# Design review: a nanobody against a Bacillus PqqD family protein

The starting design is a 113-residue nanobody (VHH) modelled against a PqqD family protein from the Bacillus cereus group.

Target: METKYIKNKDVIFTKIESEAVLLDGKGGTYFGLDDVGTFIWNKIEEEMNFNQILEQMLNEYQIEPDSVKQVRVEVTNFIEELERKSLVHRVENND

Starting binder: QVQLQESGGGLVQPGGSLRLSCAASGTFSRFGKLGWYRQAPGKERELVASINLLGRTNYAESVEGRFTISRDNVKNTLYLQMNSLKPEDTAMYYCRDGPDGSWGQGTQVTVSS

Predicted complex (target, then binder):
Amino acid sequence: METKYIKNKDVIFTKIESEAVLLDGKGGTYFGLDDVGTFIWNKIEEEMNFNQILEQMLNEYQIEPDSVKQVRVEVTNFIEELERKSLVHRVENND
Amino acid sequence: QVQLQESGGGLVQPGGSLRLSCAASGTFSRFGKLGWYRQAPGKERELVASINLLGRTNYAESVEGRFTISRDNVKNTLYLQMNSLKPEDTAMYYCRDGPDGSWGQGTQVTVSS
């Protein structure tokens, strides 16, 4: 899956140790990220596609093979919620 | 906005068990930790247990081995199983959905010797 997500221009990211806060510049609302969410956000800023992000997570967190399906679901749900909150947007990828 | 309702508190003798529930009116946030907090009279609210986006858990040292956090994504419910309760566990217990989530009303746990 080559789907790519790009952060929206008006989102401000502030890292606090291993966690972070995202500020929606339009509404003045902020969203907290835990350490896992912050890791994923950093990979989105590096413009990795979904499969690349998942591979980074499997390695970083040493995910057991029988947990990979559940991790994929959780990562998908997280990124789709970021999109629903207008913090990222999807870019089509034909590769 | 998710609305949270804690339940399952009560009066219990030392060594007893309680199971707290936190029901959400919608999907829990994916941005932050799901967690249980507690506040004893005259003390600051403290984190008791959390579960992150990957399902990994973290516990305050004072409850390690006695409390278990879990969640049910189908029922949108967060649980705290509390075993071997001590008078020091007496507090109002709150659930929270992420660091930017609102607090629930809380549920009182009283462990009386």

Numbering is sequential along each chain rather than by an antibody scheme. Nothing here has been assayed: all structures and effects on binding are computed.

In CDR1, binder Phe31 lies among target Phe31, Leu33, Phe78 and Leu82, while binder Arg30 and Lys33 form salt bridges with target Glu74 and Glu19. In CDR2, Leu53 and Leu54 cover target Val36 and nearby helical residues. In CDR3, Pro99 rests on target Gly32.

Each candidate is built from, and compared with, the reference, meaning the best design so far. Mutations always refer to the binder.

## The three loops

R30F with L53F comes out far behind in the prediction. The CDR1 mutation removes the charge that pairs with target Glu74, and the CDR2 mutation adds bulk beside that same residue. No reliable pose emerges to separate their effects.

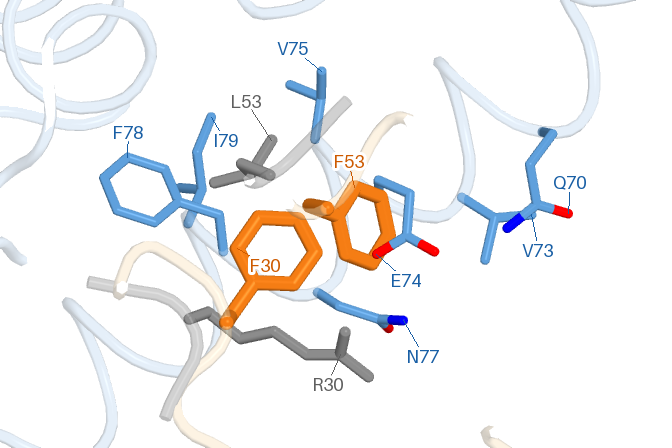
R30F and L53F overlaid on the earlier pose near target Glu74 and Phe78, with old side chains gray, new ones orange and target residues blue. These views use one predicted model apiece and draw its polar contacts as dashes; only those that persist from model to model count as bonds in the text.

G32R with D100Y also lands far behind. Binder Gly32 and Asp100 only graze the strand around target Gly32. Larger side chains may crowd it, though the pose is too uncertain to tell.

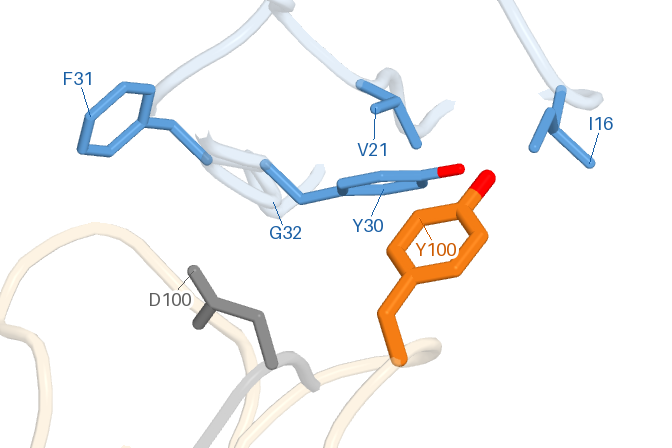
D100Y near target Tyr30, Phe31 and Gly32.

Combining F31D, L53K and D100N leaves the prediction far behind, without a dependable pose. Charges replace binder Phe31 and Leu53, both neighbours of target Phe78, and burying them would probably be costly. Position 100, at the rim, loses its charge.

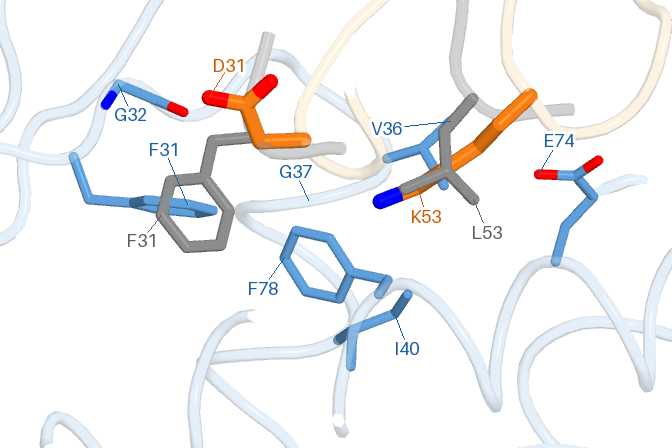
F31D and L53K near target Phe31, Val36 and Phe78.

F31I with D100F comes out behind, and its placement is uncertain. Isoleucine stays hydrophobic but may not fill the ring's space beside target Phe78 and Leu82. The new ring at peripheral position 100 could also contribute.

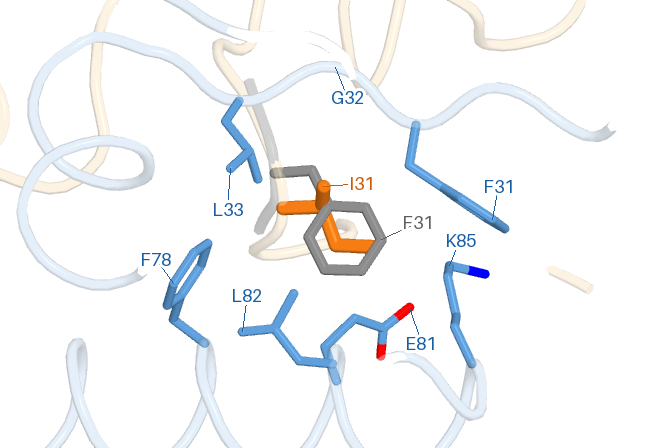
F31I near target Phe31, Phe78 and Leu82.

L53F, L54F and P99R together come out far ahead in the prediction and become the reference. Binder Phe53 keeps leucine's contact with target Glu74, leaves Val36 and Phe78, and forms a backbone hydrogen bond to Asp34. Binder Phe54 retains target Val36, Met57 and Tyr61 and reaches Ile63. Binder Arg99 meets target Phe31 and Lys85 and forms a salt bridge with Glu81.

The pose shifts too: binder Phe31 leaves target Phe31, Glu81 and Leu82 for Val36 and Gly37. Fuller hydrophobic coverage and the new charge pair are plausible reasons, but no mutation can be credited alone.

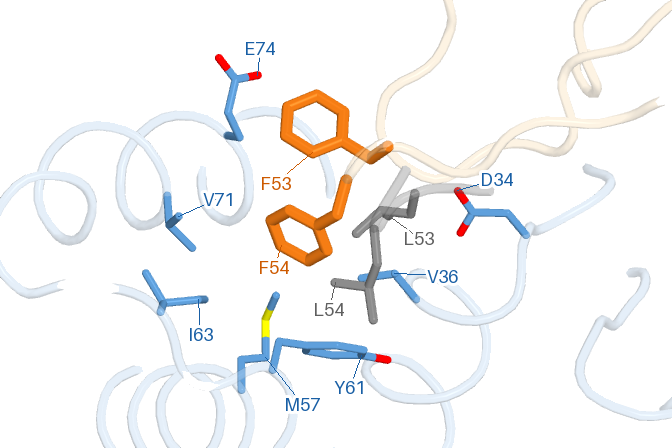
L54F and L53F near target Val36, Tyr61 and Glu74, with the old binder overlaid on the new pose.

## The Glu74 helix and the Gly32 strand

R30Y with D100Q comes out ahead, and both are carried forward. Binder Tyr30 gives up the salt bridge to target Glu74 but hydrogen-bonds to Asn77 and reaches Phe78. Binder Gln100 loses aspartate's backbone hydrogen bond to target Tyr30. Shedding a negative charge near an acidic target may help.

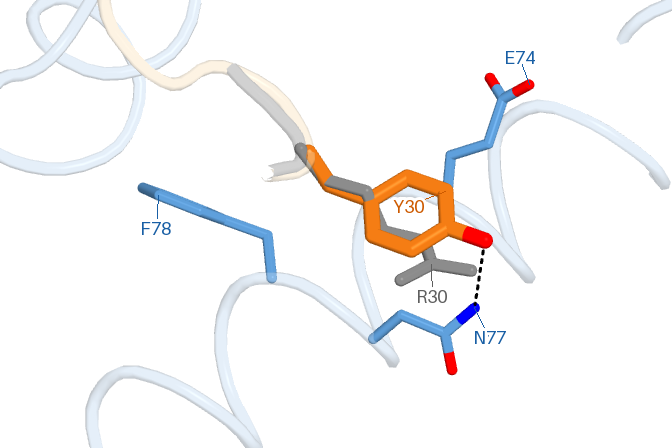
R30Y beside target Glu74, Asn77 and Phe78.

Y30R with K33P moves the prediction ahead again and becomes the reference. The restored binder Arg30 pairs with target Glu74 while keeping contact with Asn77 and Phe78. Binder Pro33 still touches target Glu19, Gly32 and Leu33, but loses lysine's salt bridge and backbone hydrogen bond. Binder Arg96 and framework Tyr37 engage target Glu19 instead. Proline may also stiffen CDR1, though its effect is not isolated.

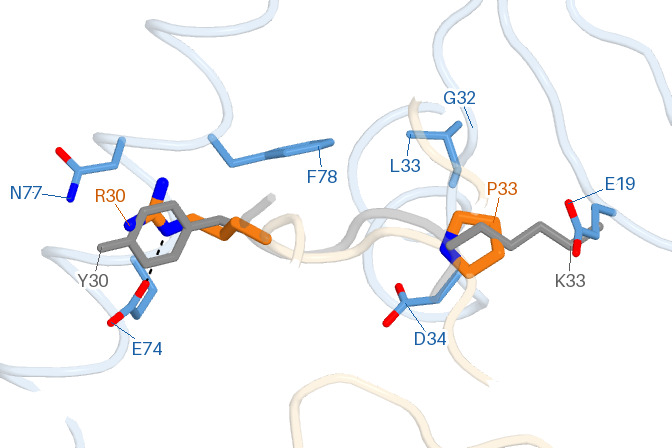
K33P and Y30R near target Glu19, Gly32 and Glu74.

G32A, F53Y and R99F come out about level, so the reference stays. Binder Ala32 remains marginal, and Tyr53 keeps target Glu74 but loses the bond to Asp34. Binder Phe99 trades the salt bridge for contact with target Glu81, Leu82 and Lys85, suggesting that nonpolar packing can offset the lost charge pair.

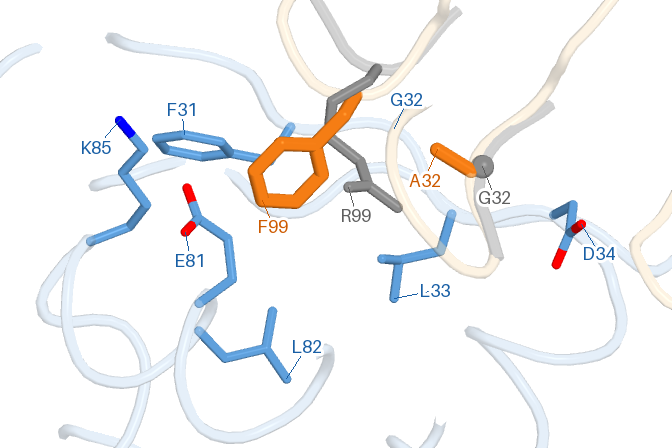
R99F and G32A near target Phe31, Gly32 and Glu81.

## The hydrophobic patch around Val36

F31N with F54Y falls far behind in the prediction. Binder Phe31 nestles among target Val36, Gly37, Ile40, Glu74, Val75 and Phe78, whereas the smaller, polar Asn31 hardly engages and loses the backbone hydrogen bond to target Asp34. Binder Tyr54 keeps target Ile63 and Val71 but loses Val36, Met57 and Tyr61. Both hydrophobic anchors appear to loosen.

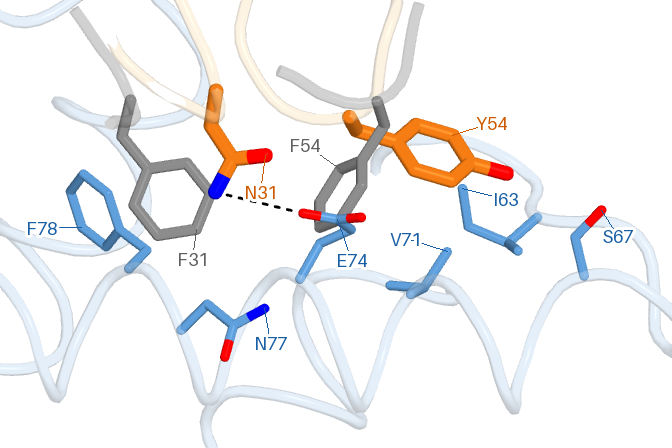
F31N and F54Y near target Ile63, Val71 and Phe78, with the old binder overlaid on the new pose.

F53Y with R56K finishes roughly even and is not kept. Binder Tyr53 preserves phenylalanine's contacts with target Asp34 and Glu74, so there seems to be room for a hydroxyl. Binder Arg56 has no lasting contact in this pose, and lysine only brushes target Asp35.

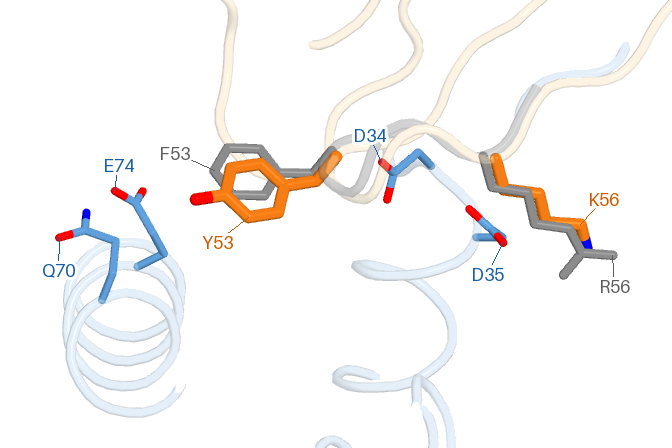
F53Y and R56K near target Asp34, Asp35 and Glu74.

F31R with R99M comes out far behind, with no trustworthy pose. The first would put a charge into the pocket by target Ile40 and Val75, and the second removes the salt bridge to target Glu81. Since an earlier candidate held level without that bridge, position 31 is the likelier cause.

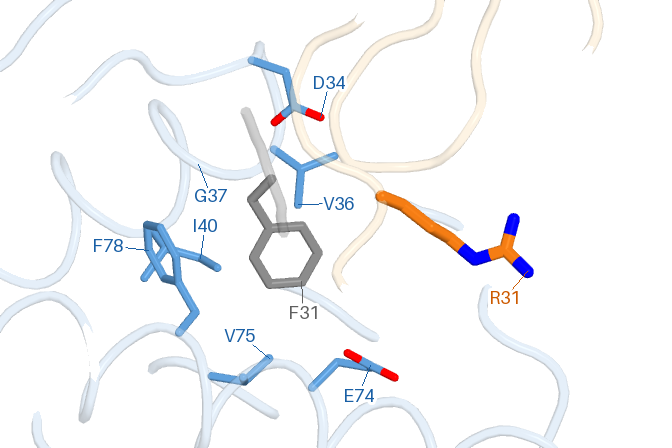
F31R overlaid on the earlier pose among target Val36, Ile40 and Phe78.

The prediction puts F53L, F54D and R99E far behind and cannot settle on a pose. Position 53 regains its starting leucine, binder Asp54 would face hydrophobic target Val36 and Met57, and binder Glu99 would face target Glu81. Either new acid could be unfavorable.

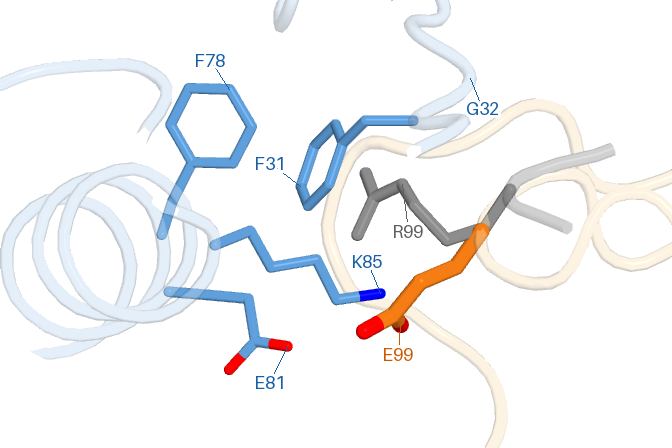
R99E near target Phe31, Glu81 and Lys85.

F31Q with F54S likewise trails far behind. Polar side chains replace the rings beside target Phe78 and Met57, probably sacrificing hydrophobic burial, although no firm pose shows this.

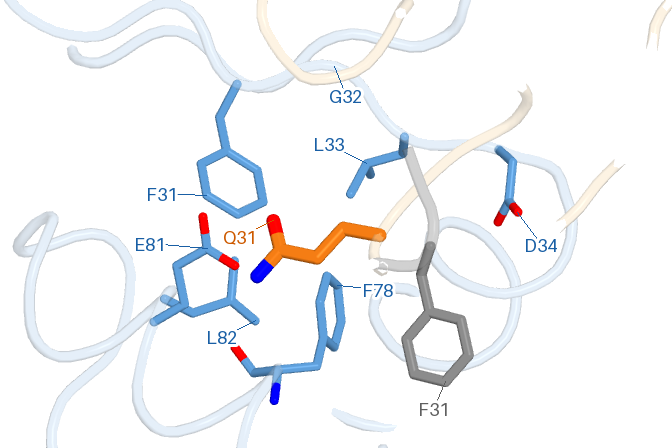
F31Q overlaid on the earlier pose near target Phe31, Leu33 and Phe78.

## CDR1 and CDR3 between strand and helix

G98N with R99Y comes out far behind in the prediction. Binder Asn98 makes a backbone hydrogen bond to target Gly32, which glycine only skimmed. Binder Tyr99 touches target Phe31 and Glu81 but loses arginine's salt bridge and its bonds to target Gly32. A candidate with Phe99 held level, so the hydroxyl or the loss of glycine's flexibility may matter more than the charge.

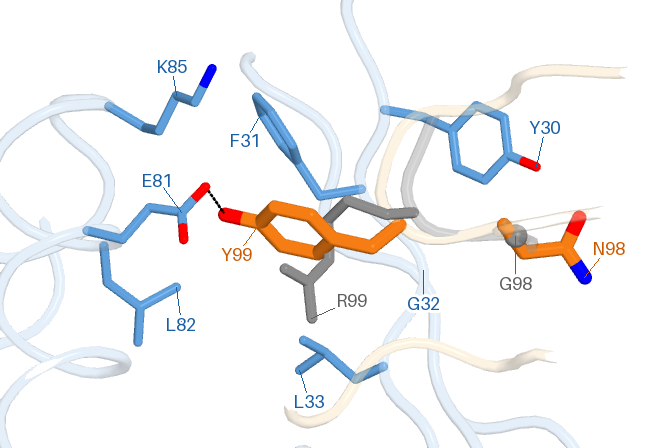
R99Y and G98N near target Phe31, Gly32 and Glu81.

F31R with F53R ends far behind, lacking a credible pose. Arginine at 53 might suit neighbouring target Glu74, but at 31 it again brings charge to a largely nonpolar pocket.

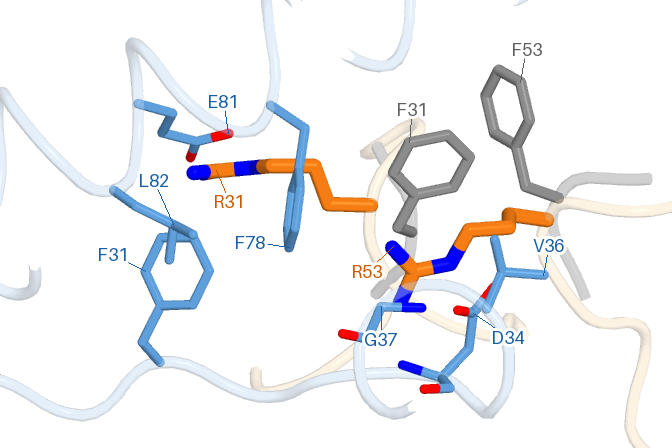
F31R and F53R overlaid on the earlier pose near target Asp34, Val36 and Phe78.

With F31I and R99P, the prediction is far behind and the placement unresolved. Branched isoleucine may fit poorly against target Gly37 and Phe78. Proline at 99 cannot pair with target Glu81 or donate a backbone hydrogen bond to target Gly32.

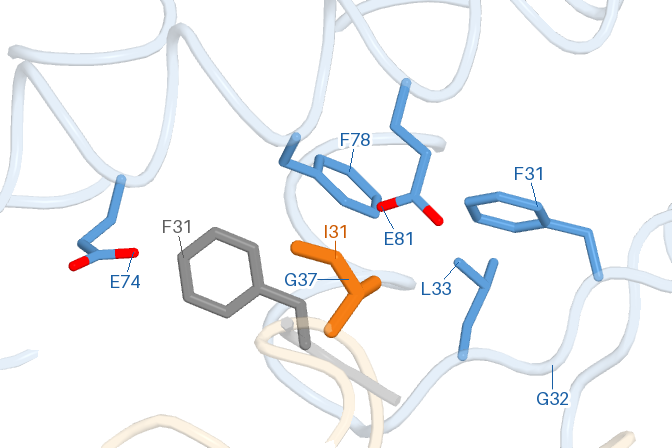
F31I overlaid on the earlier pose near target Leu33, Gly37 and Phe78.

G32S with P33V comes out far behind. Binder Ser32, unlike glycine, touches target Phe31 and hydrogen-bonds to the backbone of target Gly32. Binder Val33 also bonds to that backbone but loses proline's contact with target Leu33, while binder Arg30 slips off target Asn77 and Phe78. The contacts alone do not explain so large a drop; an altered CDR1 shape might.

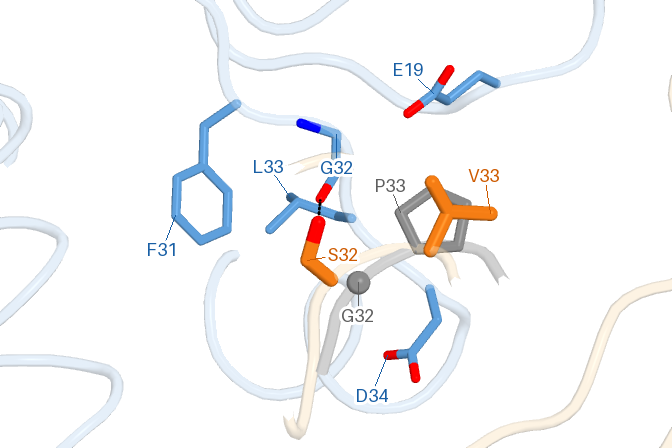
P33V and G32S near target Glu19, Gly32 and Leu33.

## The resulting interface

The best design carries K33P, L53F, L54F, P99R and D100Q. It comes out far ahead of the start in the prediction, with a confidently modelled interface.

Final binder: QVQLQESGGGLVQPGGSLRLSCAASGTFSRFGPLGWYRQAPGKERELVASINFFGRTNYAESVEGRFTISRDNVKNTLYLQMNSLKPEDTAMYYCRDGRQGSWGQGTQVTVSS

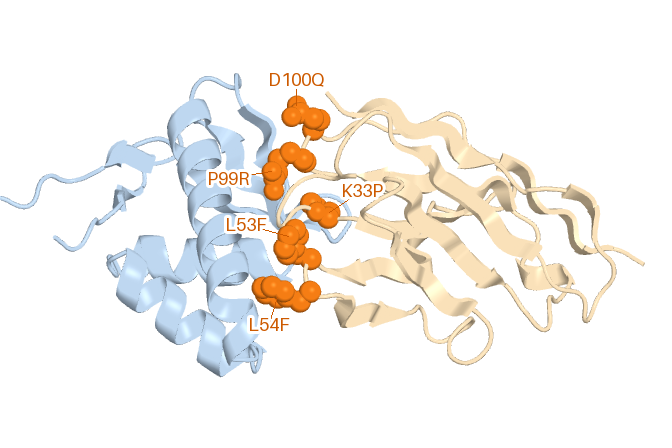
The final complex, with the target pale blue, the binder pale orange and the side chains that differ from the start as orange spheres.

The predictions favor phenylalanine at binder position 31, between target Val36, Ile40 and Phe78, and at 54, against target Val36, Met57, Tyr61 and Ile63. Position 53 accepts phenylalanine or tyrosine beside target Glu74.

Around that core, they favor arginines at binder positions 30, 96 and 99, facing target Glu74, Glu19 and Glu81, although tyrosine at 30 and phenylalanine at 99 appear workable. Along the target's Gly32 strand, they favor binder Pro33, glycine or alanine at 32, and glycine at 98.

The changes to avoid are polar or charged side chains at binder positions 31 and 54, isoleucine at 31, and probably an acid at 99. Every candidate changes several residues at once, so these preferences remain inferences from combinations.